Q: The target is a protein N-acetyltransferase of the RimJ/RimL family, from Nevskiaceae.

Target sequence: MLLSALRTPRLPGAFKYTLDDGLPILVRPVRPEDAPRLREGFRRMSQLARRRRLPGIDPGATELSDEVLRRLTGGDGINHVAWGALDIEKPDEPGVGVARYIRINGEPDAADVAIVIADEYQGRGAGFVLQACLHLCAHANGIRRFYYDVASDNERILRHLKLLGAQHAGRADNIDRLVMPVYHRAWDVPDGNDIARRFAAVFRRLQRVEALTG

Starting binder: MSLEEKVEKVLEYLFRKQRDKIKEMDKSGDKFSMLEPIDFDGYRAYFFKYNDNVYLLFVNLDTGEEHVFSV

Backbone model:
Amino acid sequence: MLLSALRTPRLPGAFKYTLDDGLPILVRPVRPEDAPRLREGFRRMSQLARRRRLPGIDPGATELSDEVLRRLTGGDGINHVAWGALDIEKPDEPGVGVARYIRINGEPDAADVAIVIADEYQGRGAGFVLQACLHLCAHANGIRRFYYDVASDNERILRHLKLLGAQHAGRADNIDRLVMPVYHRAWDVPDGNDIARRFAAVFRRLQRVEALTG
Amino acid sequence: MSLEEKVEKVLEYLFRKQRDKIKEMDKSGDKFSMLEPIDFDGYRAYFFKYNDNVYLLFVNLDTGEEHVFSV
């Protein structure tokens, strides 16, 4: 056994991940050259999804401006972090989804989170992978709490986030605000339900590296 | 069942059954500490901390082959 030869798990610039249903995705930080993908992905979204998932965007807009695209693809890796998932089998499509956090001004240990999964990819586990990337980056950047703003009538997403450990933090204007701890290790994730166990399994896989023995 | 699947099953079991011990091990200043080994599906699994890192060693009980993972 050669412990000195072990590779420490890293979230490098890109990695492959096979979802539980067999779909292979490429997971990486969003880059400036992704602007066309974000533009097309936004164009395909329903109006409701646009309003819920892209705060600060004109609710009636059907196109993202170049200024907005520059902001969405210009994360600094510290205060604004965005990870995207691409379907390896469909390279010409805009992608599977994007998750981002933005550190809250005046609250250095907290960030707002937004996650968008394209309709045809929902419910297949890609959200867990993107969320885990955010947790690992946020923890490294000193963030300890994630906030989610969710439409009050979106009972499925509210329940899902609560199963992952989120707690209610407030409500205004038919938006529920939830707060979740930023997890670092898989054993920090709640273990009392199947949704949380699936999320913890993603952490285990992202952090696990086999050493060569011999 | 593949080795990857067996490793996942063992980690899931340990994280559910020995979560508090793992958290204590992870945060301790000890150079080395280890949970009691467990046997699963032809392997013996050793979950341990060495320096600042946590590892899982899988030993095939039939062949003696070893697989070590950082966790």

A: Every structure and every change in binding described here is a prediction, not a measurement.

Q: Does the first step, E8H+R19D in the binder's first helix, tend to improve or spoil binding?

A: It is predicted to spoil it, so the parent sequence stays. E8 forms salt bridges with target R204 and R208. R19 forms one with target D191, lies against W187, and hydrogen-bonds to the backbone of W187 and V189. The variant has no reliable placement. Histidine removes a negative charge and aspartate may repel D191, but either swap could be responsible.

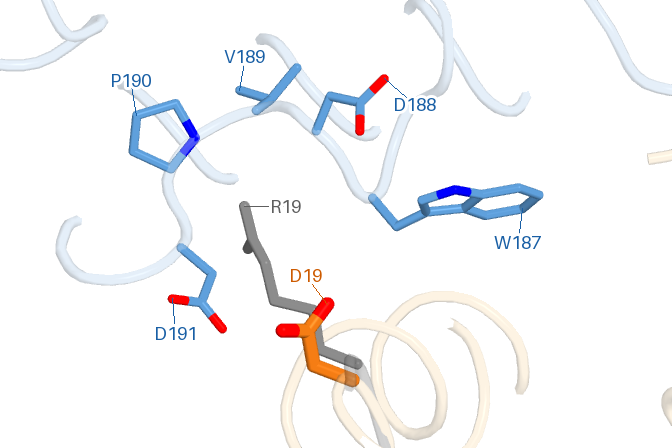
R19D, laid onto the parent's pose near target W187, V189 and D191, with the old side chain gray, the new one orange and target residues blue. Dashes in these pictures mark polar contacts in a single prediction; the description keeps to bonds found in a majority of the models.

Q: If we introduce I22R, in the same helix, should we expect the binder to improve?

A: No, expect a decline. I22 rests against target W187, and with arginine the binding arrangement becomes uncertain. A compact hydrocarbon side chain probably suits that indole ring better here than a long, charged one.

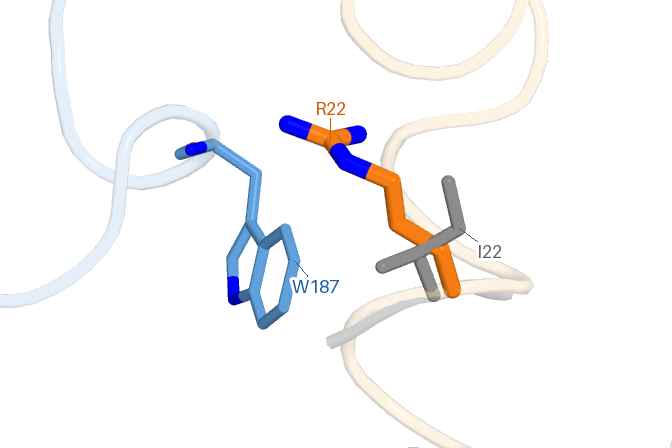
I22R, laid onto the parent's pose beside target W187.

Q: Is the E4K+D26E variant expected to keep, gain or lose binding?

A: It is likely to lose binding. E4 pairs with target R208, while D26 touches target W187. No clear complex emerges for the variant. Lysine could repel R208 and glutamate may fit poorly beside the ring, but their effects cannot be separated.

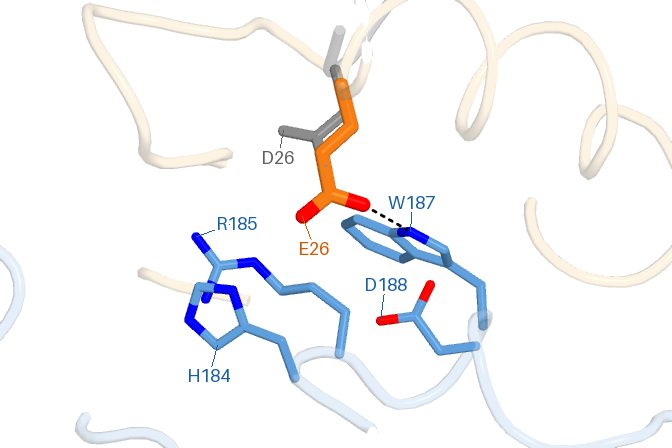
D26E near target R185, W187 and D188.

Q: What does D26P alone tend to do?

A: It is predicted to spoil binding. Aspartate's contact with target W187 gives way to an uncertain pose. Proline lacks the backbone NH that a helix uses for hydrogen bonding, so it may distort this part of the first helix as well as remove the acid.

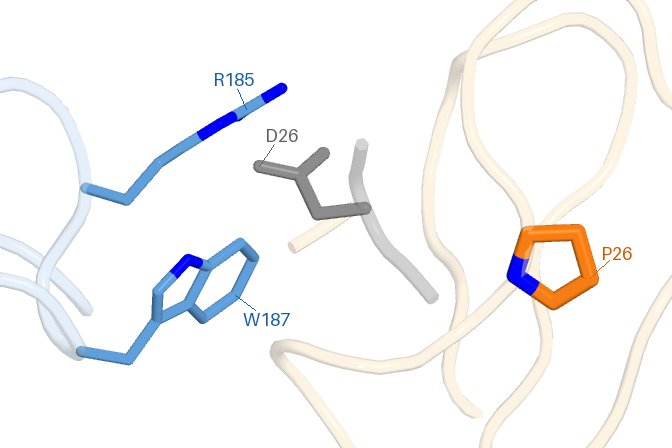
D26P, laid onto the parent's pose near target R185 and W187.

Q: Should we expect an improvement from L11F, also in that helix?

A: No, expect no meaningful change, and the swap is not kept. Leucine touches target R204 and R208, whereas phenylalanine touches only R204. Elsewhere, binder Y50 reaches target L6, binder N53 reaches P9, and binder Y55 hydrogen-bonds to the backbone of R7. The ring seems to be accommodated without a net benefit.

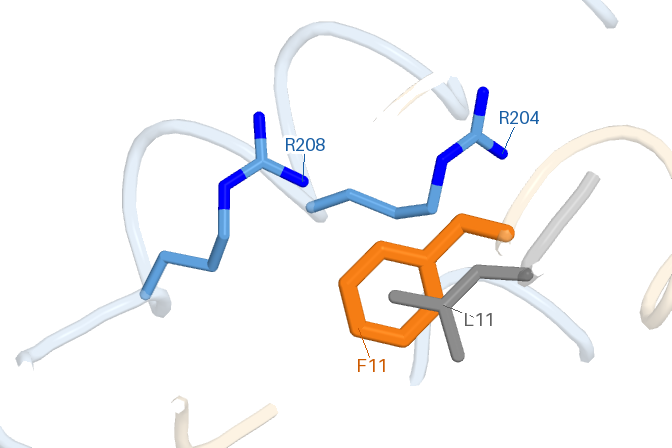
L11F beside target R204 and R208.

Q: Does L57V, in the fourth strand, keep, gain or lose binding?

A: It is likely to keep it, and the parent sequence is unchanged. Leucine reaches target M1, while the shorter valine has no lasting contact. Binder S70 also loses a hydrogen bond to the backbone of target V209. Neither contact appears essential.

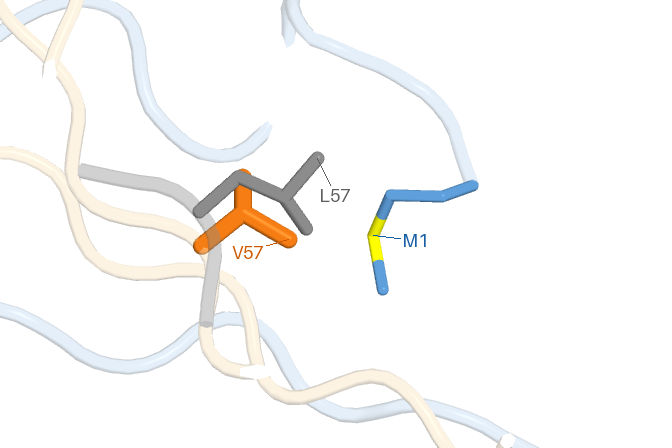
L57V near target M1.

Q: Does F15L, in the first helix, tend to help or hurt?

A: It is predicted to help, and it enters the parent sequence. Phenylalanine touches target A186, W187 and R204, and leucine retains the last two. Binder D26 gains a hydrogen bond to W187, and binder F47 now meets that ring too. The smaller side chain may let the binder settle more closely around the tryptophan.

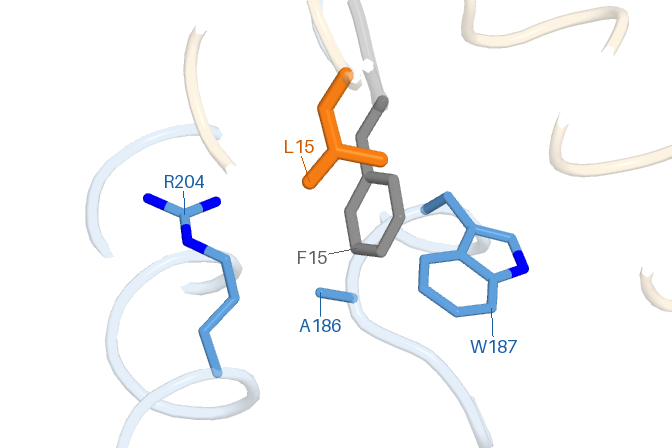
F15L among target A186, W187 and R204.

Q: If we add V7D to that helix, should the binder improve?

A: No, expect a steep decline. Valine lies against target R208, and the aspartate variant finds no convincing pose. An acid near arginine may sound attractive, but this position probably needs a nonpolar surface against the arginine's hydrocarbon stem.

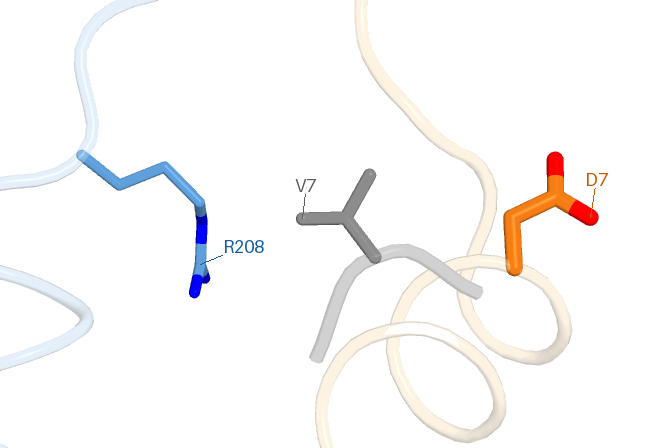
V7D, laid onto the parent's pose beside target R208.

Q: Is E4D expected to keep, gain or lose binding?

A: It is likely to lose a great deal. Glutamate forms a salt bridge with target R208, while aspartate leaves the complex poorly defined. The charge is the same but the side chain is one carbon shorter, which suggests that reach matters. Lysine, tried here earlier, could not form that bridge either.

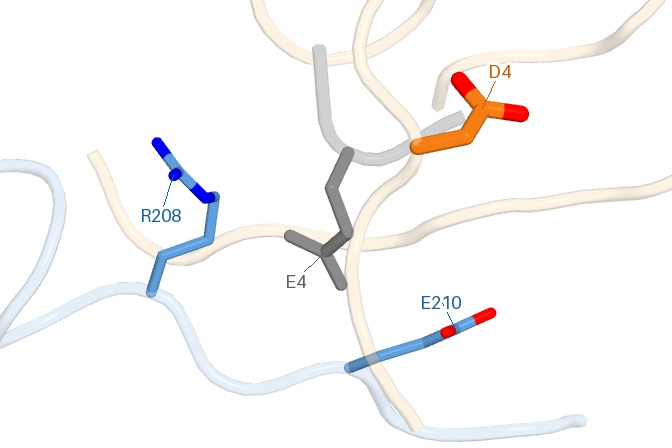
E4D, laid onto the parent's pose near target R208 and E210.

Q: Does F69D, in the fifth strand, tend to improve or spoil binding?

A: The prediction is that it spoils it. Phenylalanine lies across target R208 and E210, but aspartate only grazes R208. Binder E4 also loses its bridge to R208, and binder F47 and F48 lose touch with target W187 and L3, respectively. The broad ring probably steadies the wider interface, and an acid may be unwelcome near E210.

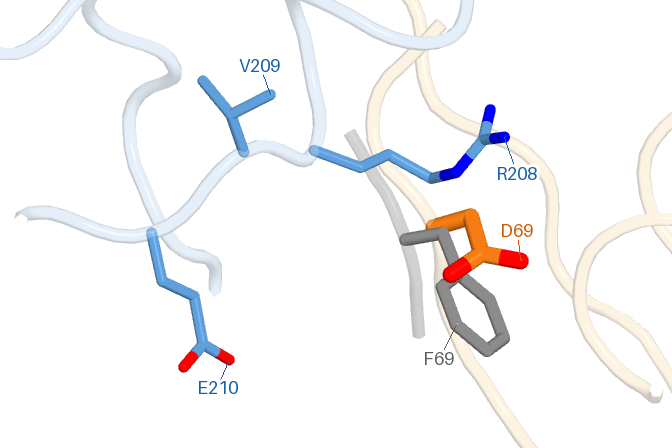
F69D near target R208, V209 and E210.

Q: Should we expect a gain from L3Q, at the start of the binder's first helix?

A: No, expect a large decline. Binder L3 has no persistent contact with the target, yet the glutamine variant cannot be placed with confidence. The contacts do not explain this, though leucine may support the binder's own fold.

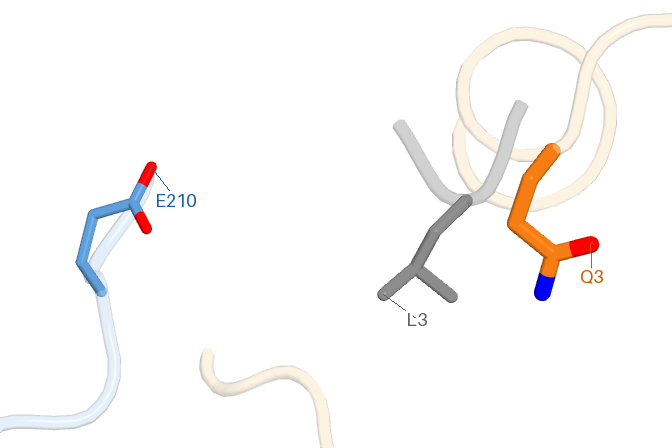
Binder L3Q, with target E210.

Q: Does I22W+D26F keep, gain or lose binding?

A: A heavy loss is likely. Both parent residues touch target W187, and D26 by now also hydrogen-bonds to it and forms a salt bridge with target R185. The variant has no dependable pose. Two large rings may crowd the site, and phenylalanine cannot make those polar bonds, but neither swap is tested alone.

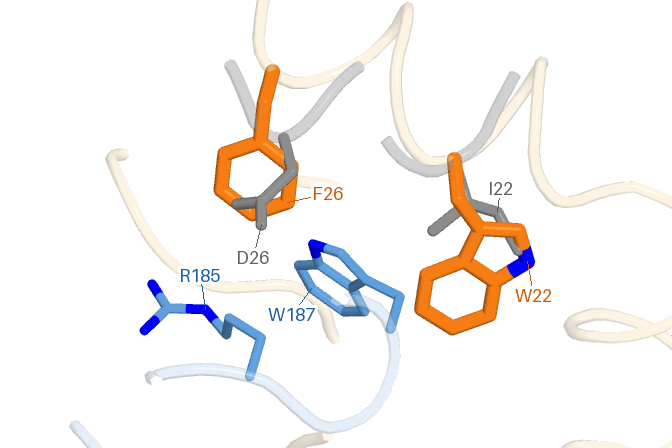
I22W+D26F near target R185 and W187.

Q: What does V54F, in the fourth strand, tend to do?

A: It is predicted to improve binding and joins the parent sequence. Valine and phenylalanine both touch target R185 and W187, so new partners do not account for the gain. The larger ring may cover the same arginine and tryptophan more fully.

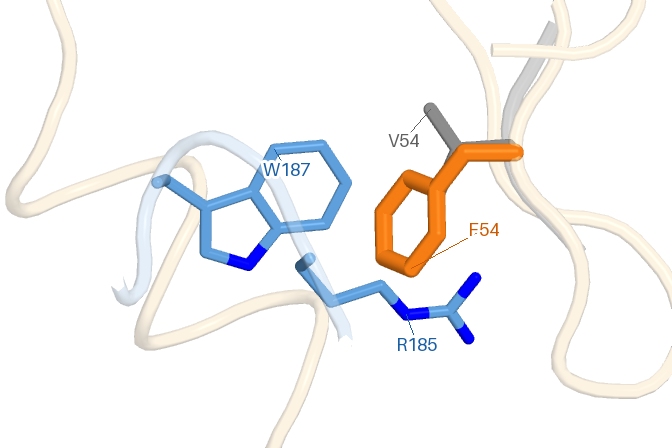
V54F beside target R185 and W187.

Q: If we introduce R19Y+N53L, in the first helix and fourth strand, should the binder improve?

A: No, expect a sharp decline. R19 has its salt bridge to target D191 and its hydrogen bonds to the backbone of W187 and V189, while N53 touches target P9. With both replaced, the pose is unresolved. Losing arginine's charge is a plausible cause, as in the first step, but each time a second swap shares the suspicion.

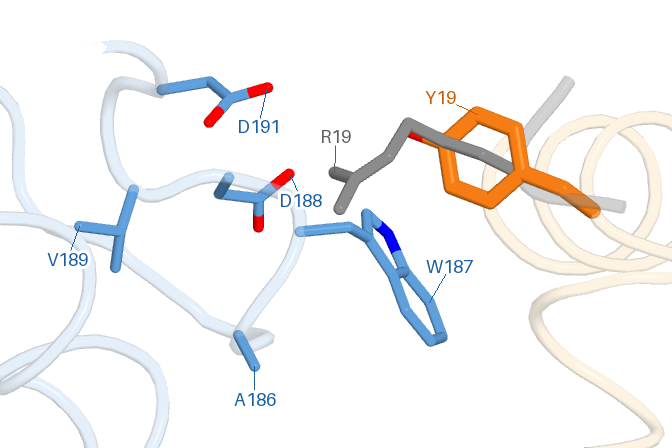
R19Y near target W187, V189 and D191.

Q: Is L11F+S70Q, in the first helix and fifth strand, expected to keep, gain or lose binding?

A: A large gain is likely, and both swaps enter the parent sequence. L11 now touches only target R204, and phenylalanine adds A186. Glutamine keeps serine's backbone pairing with target V209, gives up its other hydrogen bonds to the backbone of Q207 and V209, and touches T8 instead of P9.

Binder E12, L15 and V71 gain contacts with target R204, A186 and R208, respectively. Binder R19 loses its V189 hydrogen bond and some contact with D191, and binder Y50 leaves target L6. L11F alone was neutral in an earlier parent, so the gain could come from glutamine, from the pair, or from phenylalanine fitting better after the intervening swaps.

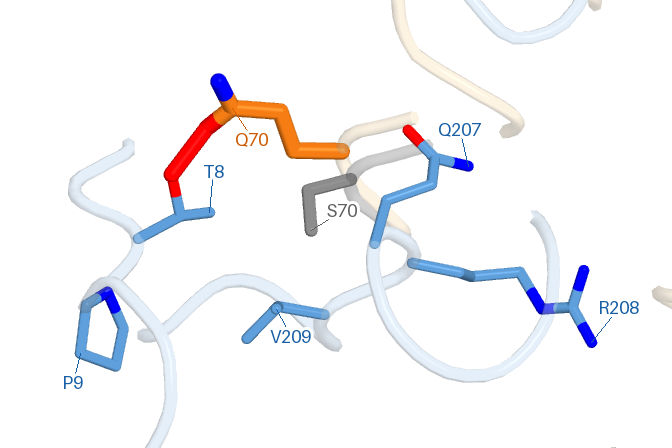
S70Q near target T8, P9, Q207 and V209.

Q: Does K23N, in the first helix, tend to improve or spoil binding?

A: It is predicted to spoil it badly. Lysine lies along target W187, whereas asparagine only brushes W187 and D188. The shorter side chain probably cannot cover the ring, and the positive charge may also be useful near D188.

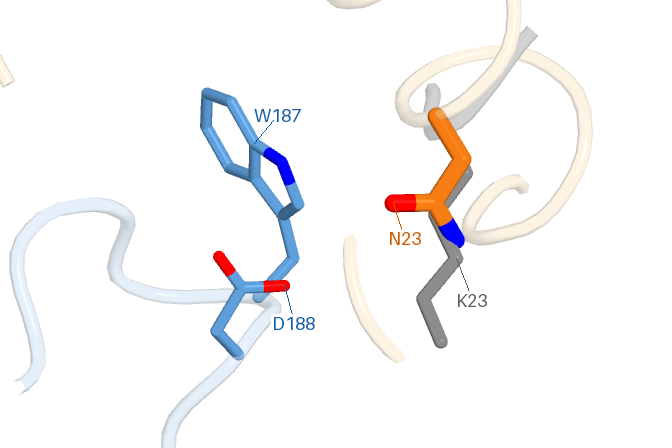
K23N near target W187 and D188.

Q: Which design comes out best overall?

A: The one carrying L11F+F15L+V54F+S70Q. It is predicted to bind far better than the starting binder, and its interface is modelled with confidence.

Final sequence: MSLEEKVEKVFEYLLRKQRDKIKEMDKSGDKFSMLEPIDFDGYRAYFFKYNDNFYLLFVNLDTGEEHVFQV

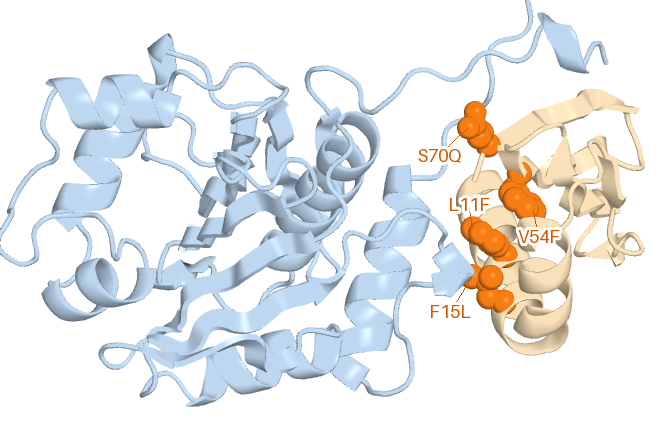
The final complex, with the target pale blue, the binder pale orange and side chains that differ from the start as orange spheres.

Q: What does this target want from a binder?

A: The predictions favor a close fit around target W187. That means leucine rather than phenylalanine at binder position 15, an aromatic ring at 54, compact isoleucine at 22 and long lysine at 23. They also support keeping D26 to pair with target R185 and R19 to pair with target D191, though most of that evidence comes from double swaps.

At target R204 and R208, they favor glutamate's charge and reach at binder position 4, and probably at 8, with nonpolar support from V7 and F69. The binder's fifth strand pairs its backbone with target V209 and A211 through Q70 and V68, and F11 and Q70 are favored as a pair.

The predictions argue against aspartate at binder positions 4, 7 and 69, arginine at 22, asparagine at 23, proline at 26, and large rings at 22 and 26 together. They also favor keeping binder L3, even though it has no lasting contact with the target.